# Design review: a minibinder against a YbjN domain-containing protein

The target is a YbjN domain-containing protein from Actinomycetes.

Target sequence: MSAADLNSLFERHCTDVGIAFERVDDSTFIATLKGEQKLAITVAFKMGTYALAVNIFVMRKPDENVELVHRYLLETNLKIFGLSYAVNHLGDIYLTGRLPLTLNEDDLDRLFGAVLRYADESFNKLVELGFESAIRREWAWRESRGESLENLQAFAHMIEE

Starting binder: MTEEQRKAIAEIKLLEDQIGGFFPSGEFYELIDEFNKLYESGKFTYEQLQRIVDELQEVKKKQ

The two are predicted to dock like this:
């Protein structure tokens, strides 16, 4: 499959489902998803010689509970279609995979479904595990200043203890 | 849209994703608002986009 064929596949599918899509160069494409928990999700596609490489940034290196976070990622990897959680040399967490260059629209749809489940729906859980102390400090700081807590409400159960 | 502009736009979107977890600074929101206004206008130069890339990279380093 050529880069032009892949570009047409991505444009057609993303337009049909309302996903923002951008061609970066001859072999690189970006799709942007809006999540419920992770509000901006960028899916990068790179056409290689043998496969389409897919990369999604999930979360920066955890501040704490790194072993628990990594165990969660490894256990969850058993369930994911076409992708796996990975940790890069800086400790940042990605979803990554390699797909055949012969993928169809159903494959792409399943891929975006996996992204929404494992980059978005799992996001607050990962943040809670990896940034508990930062959440507690930010909550306390905003309370002391009388600032809004609306965007921290997903973590209210952590504070009420 | 030129290839250079496309690359800069993609980098801005990646940086938005990487910075925009919880606790982003006000500087982050100002830069993203500036980008969105430029992007919606359809009248932007590579230099305008690259400046936003450079400033977002500095915000990321402070995070």
């Amino acid at each position: 499959m050529s880069a032009a064929d892949l570009n047409s596949l991505f444009e057609r599918h993303c337009t049909d489902v309302g996903i923002a899509f951008e061609r970066v160069d001859d072999s690189t494409f970006i799709a942007t998803l809006k999540g419920e928990q992770k509000l901006a999700i960028t899916v990068a596609f790179k056409m290689g010689t043998y496969a389409l490489a897919v990369n999604i940034f999930v979360m920066r290196k955890p501040d704490e509970n790194v072993e628990l976070v990594h165990r969660y990622l490894l256990e969850t990897n058993l369930k994911i279609f076409g992708l796996s959680y990975a940790v890069n040399h800086l400790g940042d967490i990605y979803l990554t995979g390699r797909l055949p260059l012969t993928l169809n629209e159903d494959d792409l749809d399943r891929l975006f479904g996996a992204v929404l489940r494992y980059a978005d729906e799992s996001f607050n859980k990962l943040v809670e595990l990896g940034f508990e102390s930062a959440i507690r400090r930010e909550w306390a700081w905003r309370e002391s200043r009388g600032e809004s807590l609306e965007n921290l409400q997903a973590f209210a159960h952590m504070i009420e203890e | 849209m030129t290839e250079e502009q496309r690359k800069a736009i993609a980098e801005i979107k990646l940086l938005e994703d990487q910075i925009g977890g919880f606790f982003p600074s006000g500087e982050f929101y100002e830069l993203i608002d500036e980008f969105n206004k430029l992007y919606e206008s359809g009248k932007f130069t590579y230099e305008q986009l690259q400046r936003i890339v450079d400033e977002l990279q500095e915000v990321k380093k402070k995070q």

All structures and outcomes here are computed predictions that no experiment has tested.

## Round 1: E to R at position 4, D to S at position 17, F to P at position 22

Predicted affinity rises sharply, and this variant becomes the template for further swaps. In the binder's first helix, D17 forms a salt bridge with the target's K38, rests against A40 and T42, and hydrogen-bonds to the T42 backbone. The smaller, neutral S17 instead makes a backbone hydrogen bond to K38 and lies against the target's I41.

In the binder's following loop, P22 keeps the phenylalanine's contact with target F131 and adds V127. Binder K13 also gains the target's I30, while position 4 has no lasting contact before or after. A closer fit of helix and loop may explain the gain, but no single swap can take the credit.

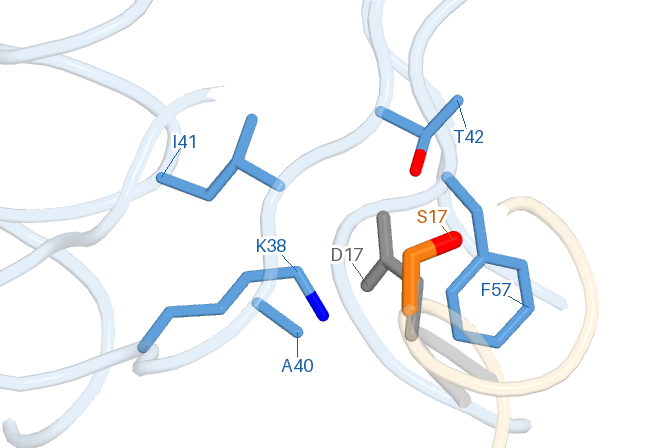
D to S at position 17, with the old side chain gray, the new one orange, and target K38, A40, I41 and T42 blue. The close-ups each come from a single predicted structure, whose polar contacts are dashed; the description keeps to bonds found in a majority of the models.

## Round 2: L to Y at position 14, S to M at position 17

These first-helix swaps bring a large fall in predicted affinity. In the template, L14 rests on the target's T42 and S17 sits by its K38 and I41. The variant cannot be placed reliably, so its contacts are unknown. Both replacements are bulkier and may crowd the helix away from the target's strand.

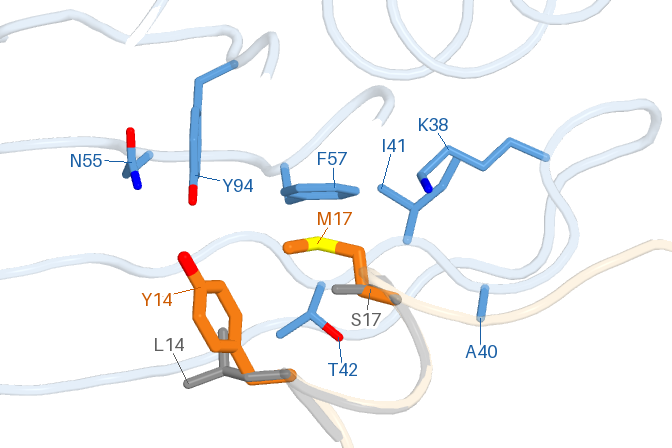
L to Y at position 14 and S to M at position 17, overlaid on the template's pose near target K38, I41 and T42.

## Round 3: K to Q at position 13, Q to N at position 18

Predicted affinity falls steeply. Binder K13 pairs with the target's E22, lies along I30 and makes a backbone hydrogen bond to T42, while binder Q18 leans on target F57. Glutamine lacks the charge for that salt bridge, and asparagine has less reach toward the ring. Either could matter, but the variant's position is too uncertain to tell.

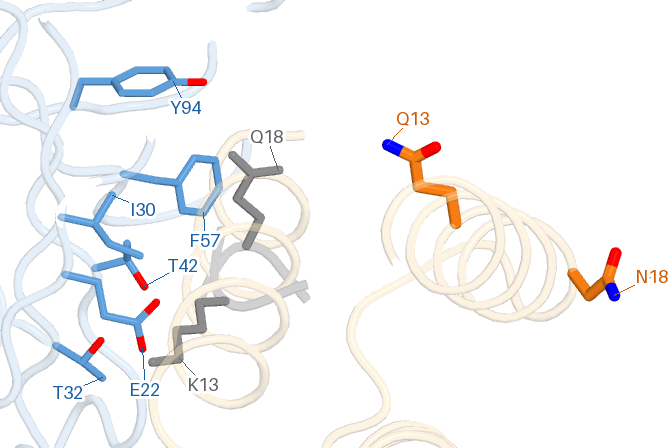
K to Q at position 13 and Q to N at position 18, overlaid on the template's pose near target E22, I30 and F57.

## Round 4: T to D at position 2, Y to K at position 29

Predicted affinity rises, and both swaps enter the template. Neither position 2, near the binder's N-terminus, nor position 29, in its second helix, touches the target consistently before or after. Elsewhere, binder P22 trades the target's F131 for F123. The contacts do not explain the gain.

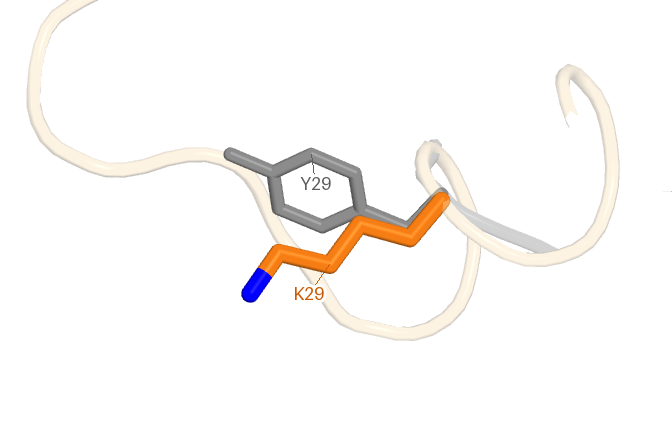
Y to K at position 29, with no target residue near enough to draw.

## Round 5: L to I at position 14, S to D at position 17

The result is a large drop in predicted affinity. The template's contacts with target T42, K38 and I41 give way to an uncertain binding arrangement. Isoleucine branches close to the helix backbone, and aspartate restores charge and bulk beside the target's strand. The starting binder docks with D17, however, so any penalty from aspartate probably depends on the surrounding sequence.

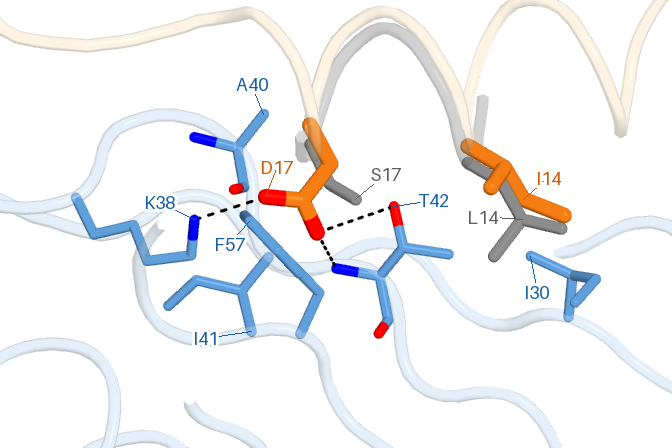
L to I at position 14 and S to D at position 17, beside target K38, I41 and T42.

## Round 6: A to Y at position 10, L to Y at position 14

With two tyrosines on the first helix, predicted affinity falls far below the template's. Y10 keeps alanine's contact with the target's V24 and adds I30, but Y14 only grazes target T42 and Y94, where leucine sits firmly on T42.

Binder K13 loses target I30 and binder P22 loses target F123, although binder E16 gains a salt bridge to target K34. The rings may be too large to let the helix seat as before.

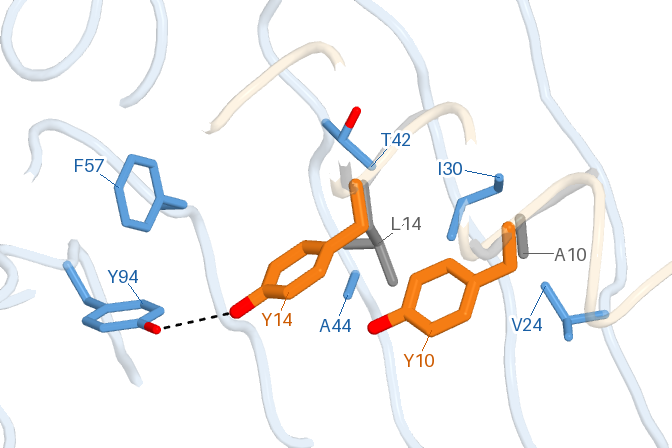
A to Y at position 10 and L to Y at position 14, among target V24, I30, T42 and Y94.

## Round 7: R to K at position 6, Q to N at position 63

Predicted affinity drops sharply. In the first helix, R6 lies against the target's V24 and hydrogen-bonds to its backbone, whereas K6 merely brushes target R23 and V24. The binder's last residue skims target R60 in either form. This suggests that arginine's broad, hydrogen-bonding head offers something charge alone does not, though the swaps are not tested separately.

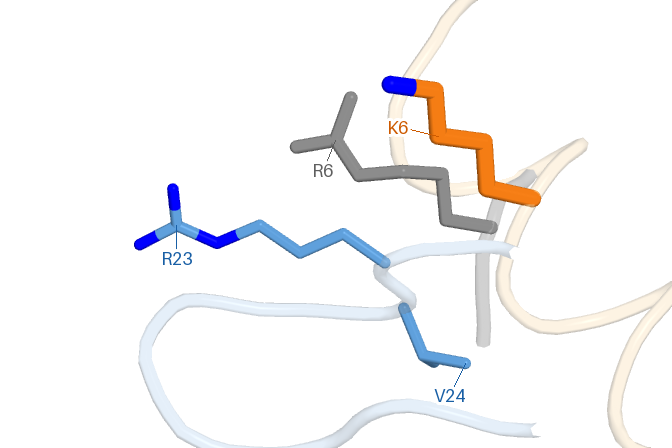
R to K at position 6, next to target R23 and V24.

## Round 8: S to N at position 17, F to W at position 23

This pair lowers predicted affinity greatly. From the binder's loop, F23 nestles among the target's helical residues A134, I135, E138 and L152. Tryptophan may be too large for that site, and asparagine may crowd the spot serine occupies by target K38 and I41. No dependable placement emerges to distinguish these possibilities.

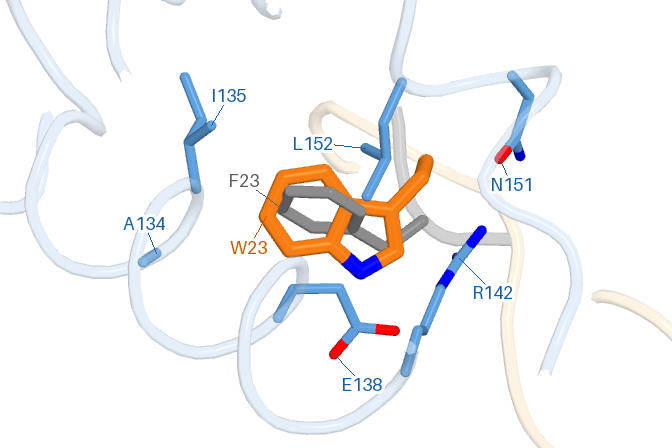
F to W at position 23, with target A134, I135, E138 and L152.

## Round 9: K to R at position 13, P to A at position 24

Predicted affinity rises, and the template takes on both swaps. R13 keeps lysine's contact with target I30 and the backbone hydrogen bond to T42, but lacks the salt bridge to target E22. In the binder's loop, A24 lightly touches the target's R142 and N151, where proline has no regular partner.

Binder S17 exchanges its contact with target I41 for a hydrogen bond to the A40 backbone, and binder P22 and F23 lose target V127 and L152, respectively. Removing a rigid proline may let the loop resettle, but the gain belongs to the pair.

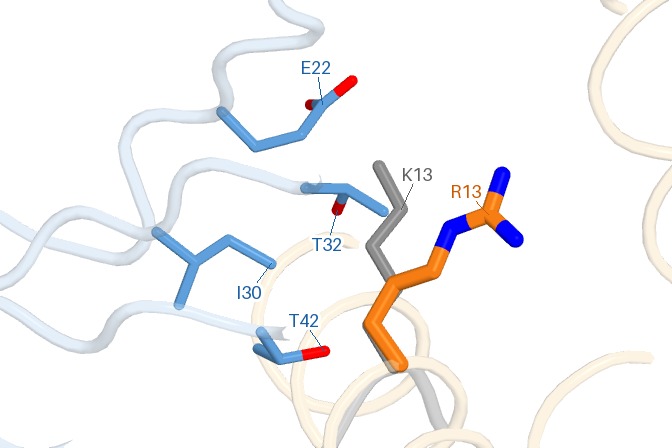
K to R at position 13, near target E22, I30 and T42.

## Round 10: P to F at position 22, K to A at position 61

A steep fall in predicted affinity follows. In the current template, P22 makes a backbone hydrogen bond to the target's R142 and rests on F155. F22 keeps F155 and adds target L152, but loses the hydrogen bond. Position 61, in the third helix, has no stable contact either way. Proline's hold on the loop's shape may be worth more than extra hydrophobic surface, although an effect of A61 cannot be excluded.

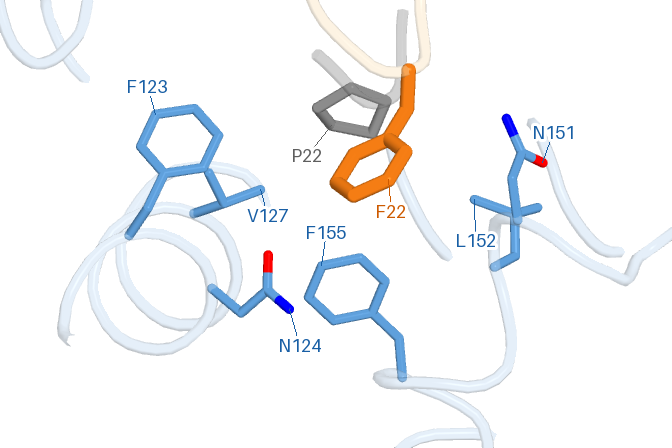
P to F at position 22, near target L152 and F155.

## Round 11: K to L at position 7, E to V at position 16

Predicted affinity falls heavily with these hydrophobic swaps in the first helix. K7 skims the target's V24 and D25, and L7 skims only V24. V16 hardly reaches target A40, on which E16 rests.

Binder I9 and R13 gain contacts with target E22, and S17 gains a hydrogen bond to the target's T42 backbone, but binder R6 and A10 both stop packing against V24. The helix appears to shift, with new contacts failing to repay those lost.

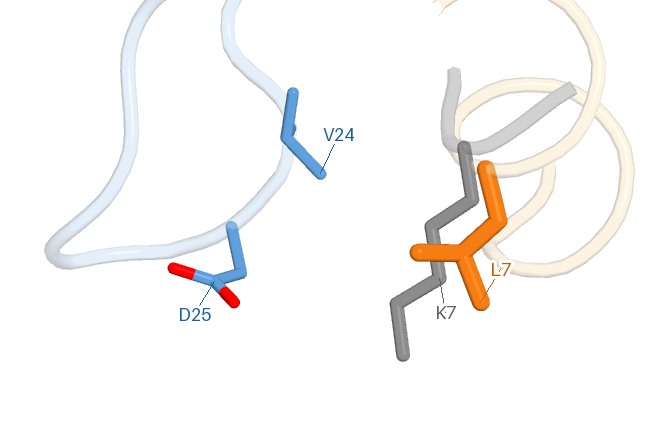
K to L at position 7, beside target V24 and D25.

## Round 12: R to K at position 13, L to I at position 14

Predicted affinity holds about level, and the template stays as it is. K13 recovers the salt bridge to the target's E22 while keeping I30 and T42, and I14 touches T42 more lightly than leucine does. The swaps may each be harmless, or their effects may cancel. Tolerance of I14 here points toward D17 as the larger problem in round 5, though the templates differ.

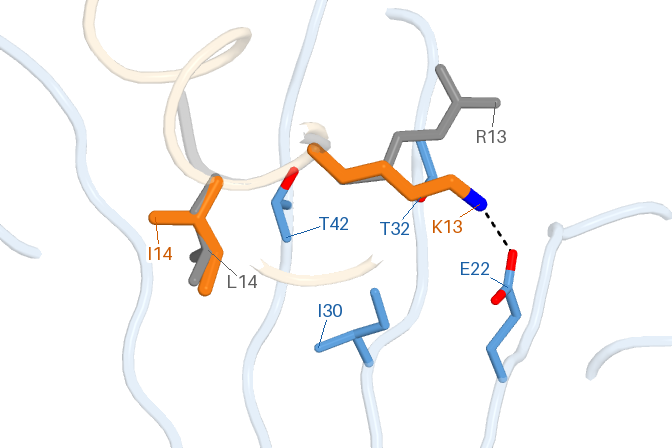
R to K at position 13 and L to I at position 14, with target E22, I30 and T42.

## Round 13: S to T at position 17, F to D at position 23

Predicted affinity sinks far below the template's. S17 has hydrogen bonds to the target's K38 and A40, and F23 sits among target F131, A134, I135 and E138. Threonine adds a methyl branch beside the strand, while aspartate brings negative charge to a largely hydrophobic patch bordered by glutamate. Both are plausible liabilities, but the variant has no trustworthy pose to inspect.

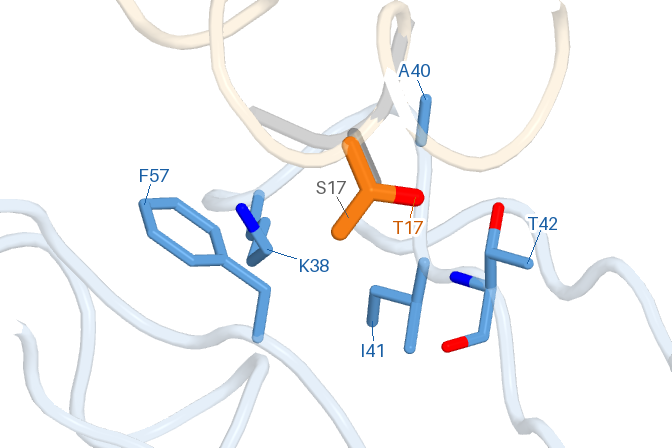
S to T at position 17, overlaid on the template's pose near target K38, A40 and I41.

## Round 14: K to L at position 7, A to K at position 10, F to I at position 23

Together, these swaps cut predicted affinity sharply. L7 settles against the target's V24, and K10 keeps alanine's contacts with V24 and I30. In the loop, I23 retains only target E138, giving up F131, A134 and I135, although binder P22 picks up I135. Losing the broad aromatic ring is the likeliest cause, with the helix swaps possibly contributing.

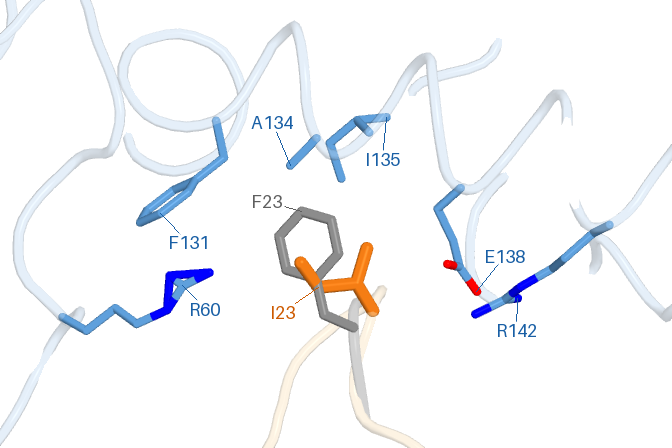
F to I at position 23, among target F131, A134, I135 and E138.

## Round 15: Q to I at position 18, F to W at position 23

Again the fall in predicted affinity is large. I18 preserves glutamine's contact with the target's F57. W23 keeps target F131 and reaches V127, but leaves A134, I135 and E138. Binder R6 and A10 also lose their packing against target V24, while I9 gains target E22. As in round 8, tryptophan may not fit phenylalanine's site, though it is never tried alone.

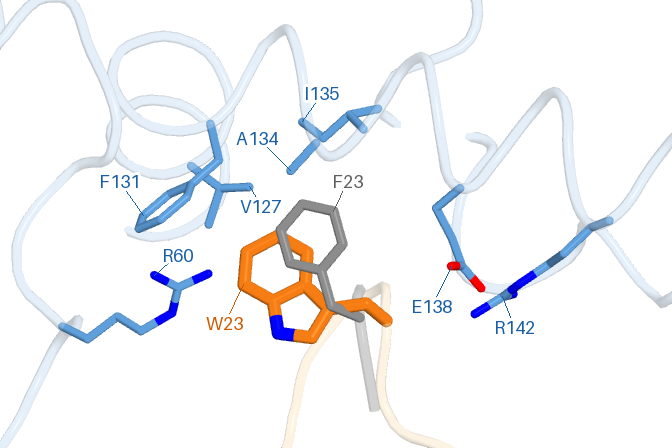
F to W at position 23, with target V127, F131, A134, I135 and E138.

## Round 16: D to S at position 2, K to R at position 7, P to I at position 22

Predicted affinity falls, though less severely. Position 2 still lacks a steady partner, and R7 grazes the target's V24 without lysine's light touch on D25. I22 keeps the backbone hydrogen bond to target R142 and the contact with F155, and adds L152. These contacts do not account for the decline, though losing proline's rigidity would fit both this result and round 10.

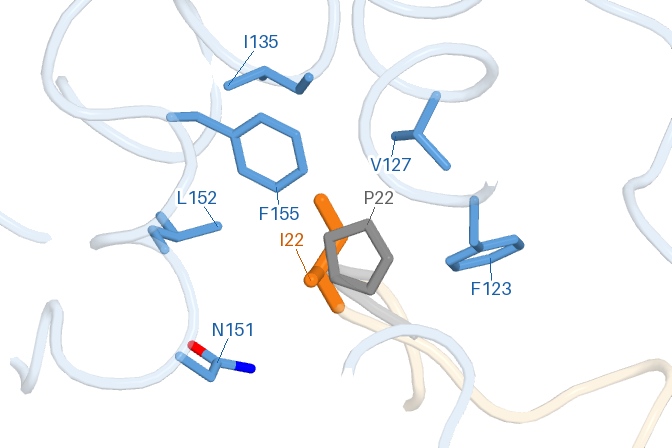
P to I at position 22, near target L152 and F155.

## The final design and what the target favors

The best design is the template from round 9, with predicted affinity far above the starting binder's. It carries R4, S17 and P22 from round 1, D2 and K29 from round 4, and R13 and A24 from round 9.

Final binder: MDERQRKAIAEIRLLESQIGGPFASGEFKELIDEFNKLYESGKFTYEQLQRIVDELQEVKKKQ

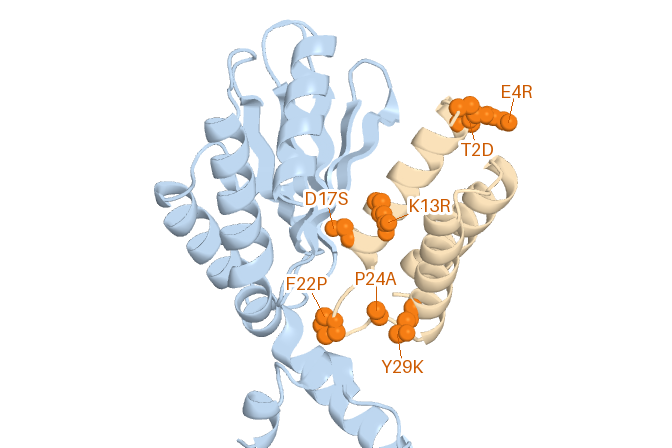
The whole final complex, with the target pale blue, the binder pale orange, and side chains that differ from the start as orange spheres.

The predictions favor a helix lying along the target's strands, followed by a loop that meets its helices. On the binder's helix, they favor arginine at position 6 against target R23 and V24, alanine at 10 over V24 and I30, and a long, positive side chain at 13 across I30. Leucine at 14 suits target T42, with isoleucine tolerated in one setting, and glutamate at 16 and glutamine at 18 meet target A40 and F57. Position 17 appears to need a small, neutral serine, hydrogen-bonded to target K38 and A40. Binder Y39, never varied, adds a hydrogen bond to target E22.

In the loop, the predictions favor proline at 22, by target R142 and F155, and phenylalanine at 23, against F131, A134, I135 and E138. They disfavor tyrosine at 14, larger side chains at 17, and tryptophan, isoleucine or aspartate at 23, as well as changes that loosen the helix from target V24. Because every round combines swaps, each of these preferences remains an inference.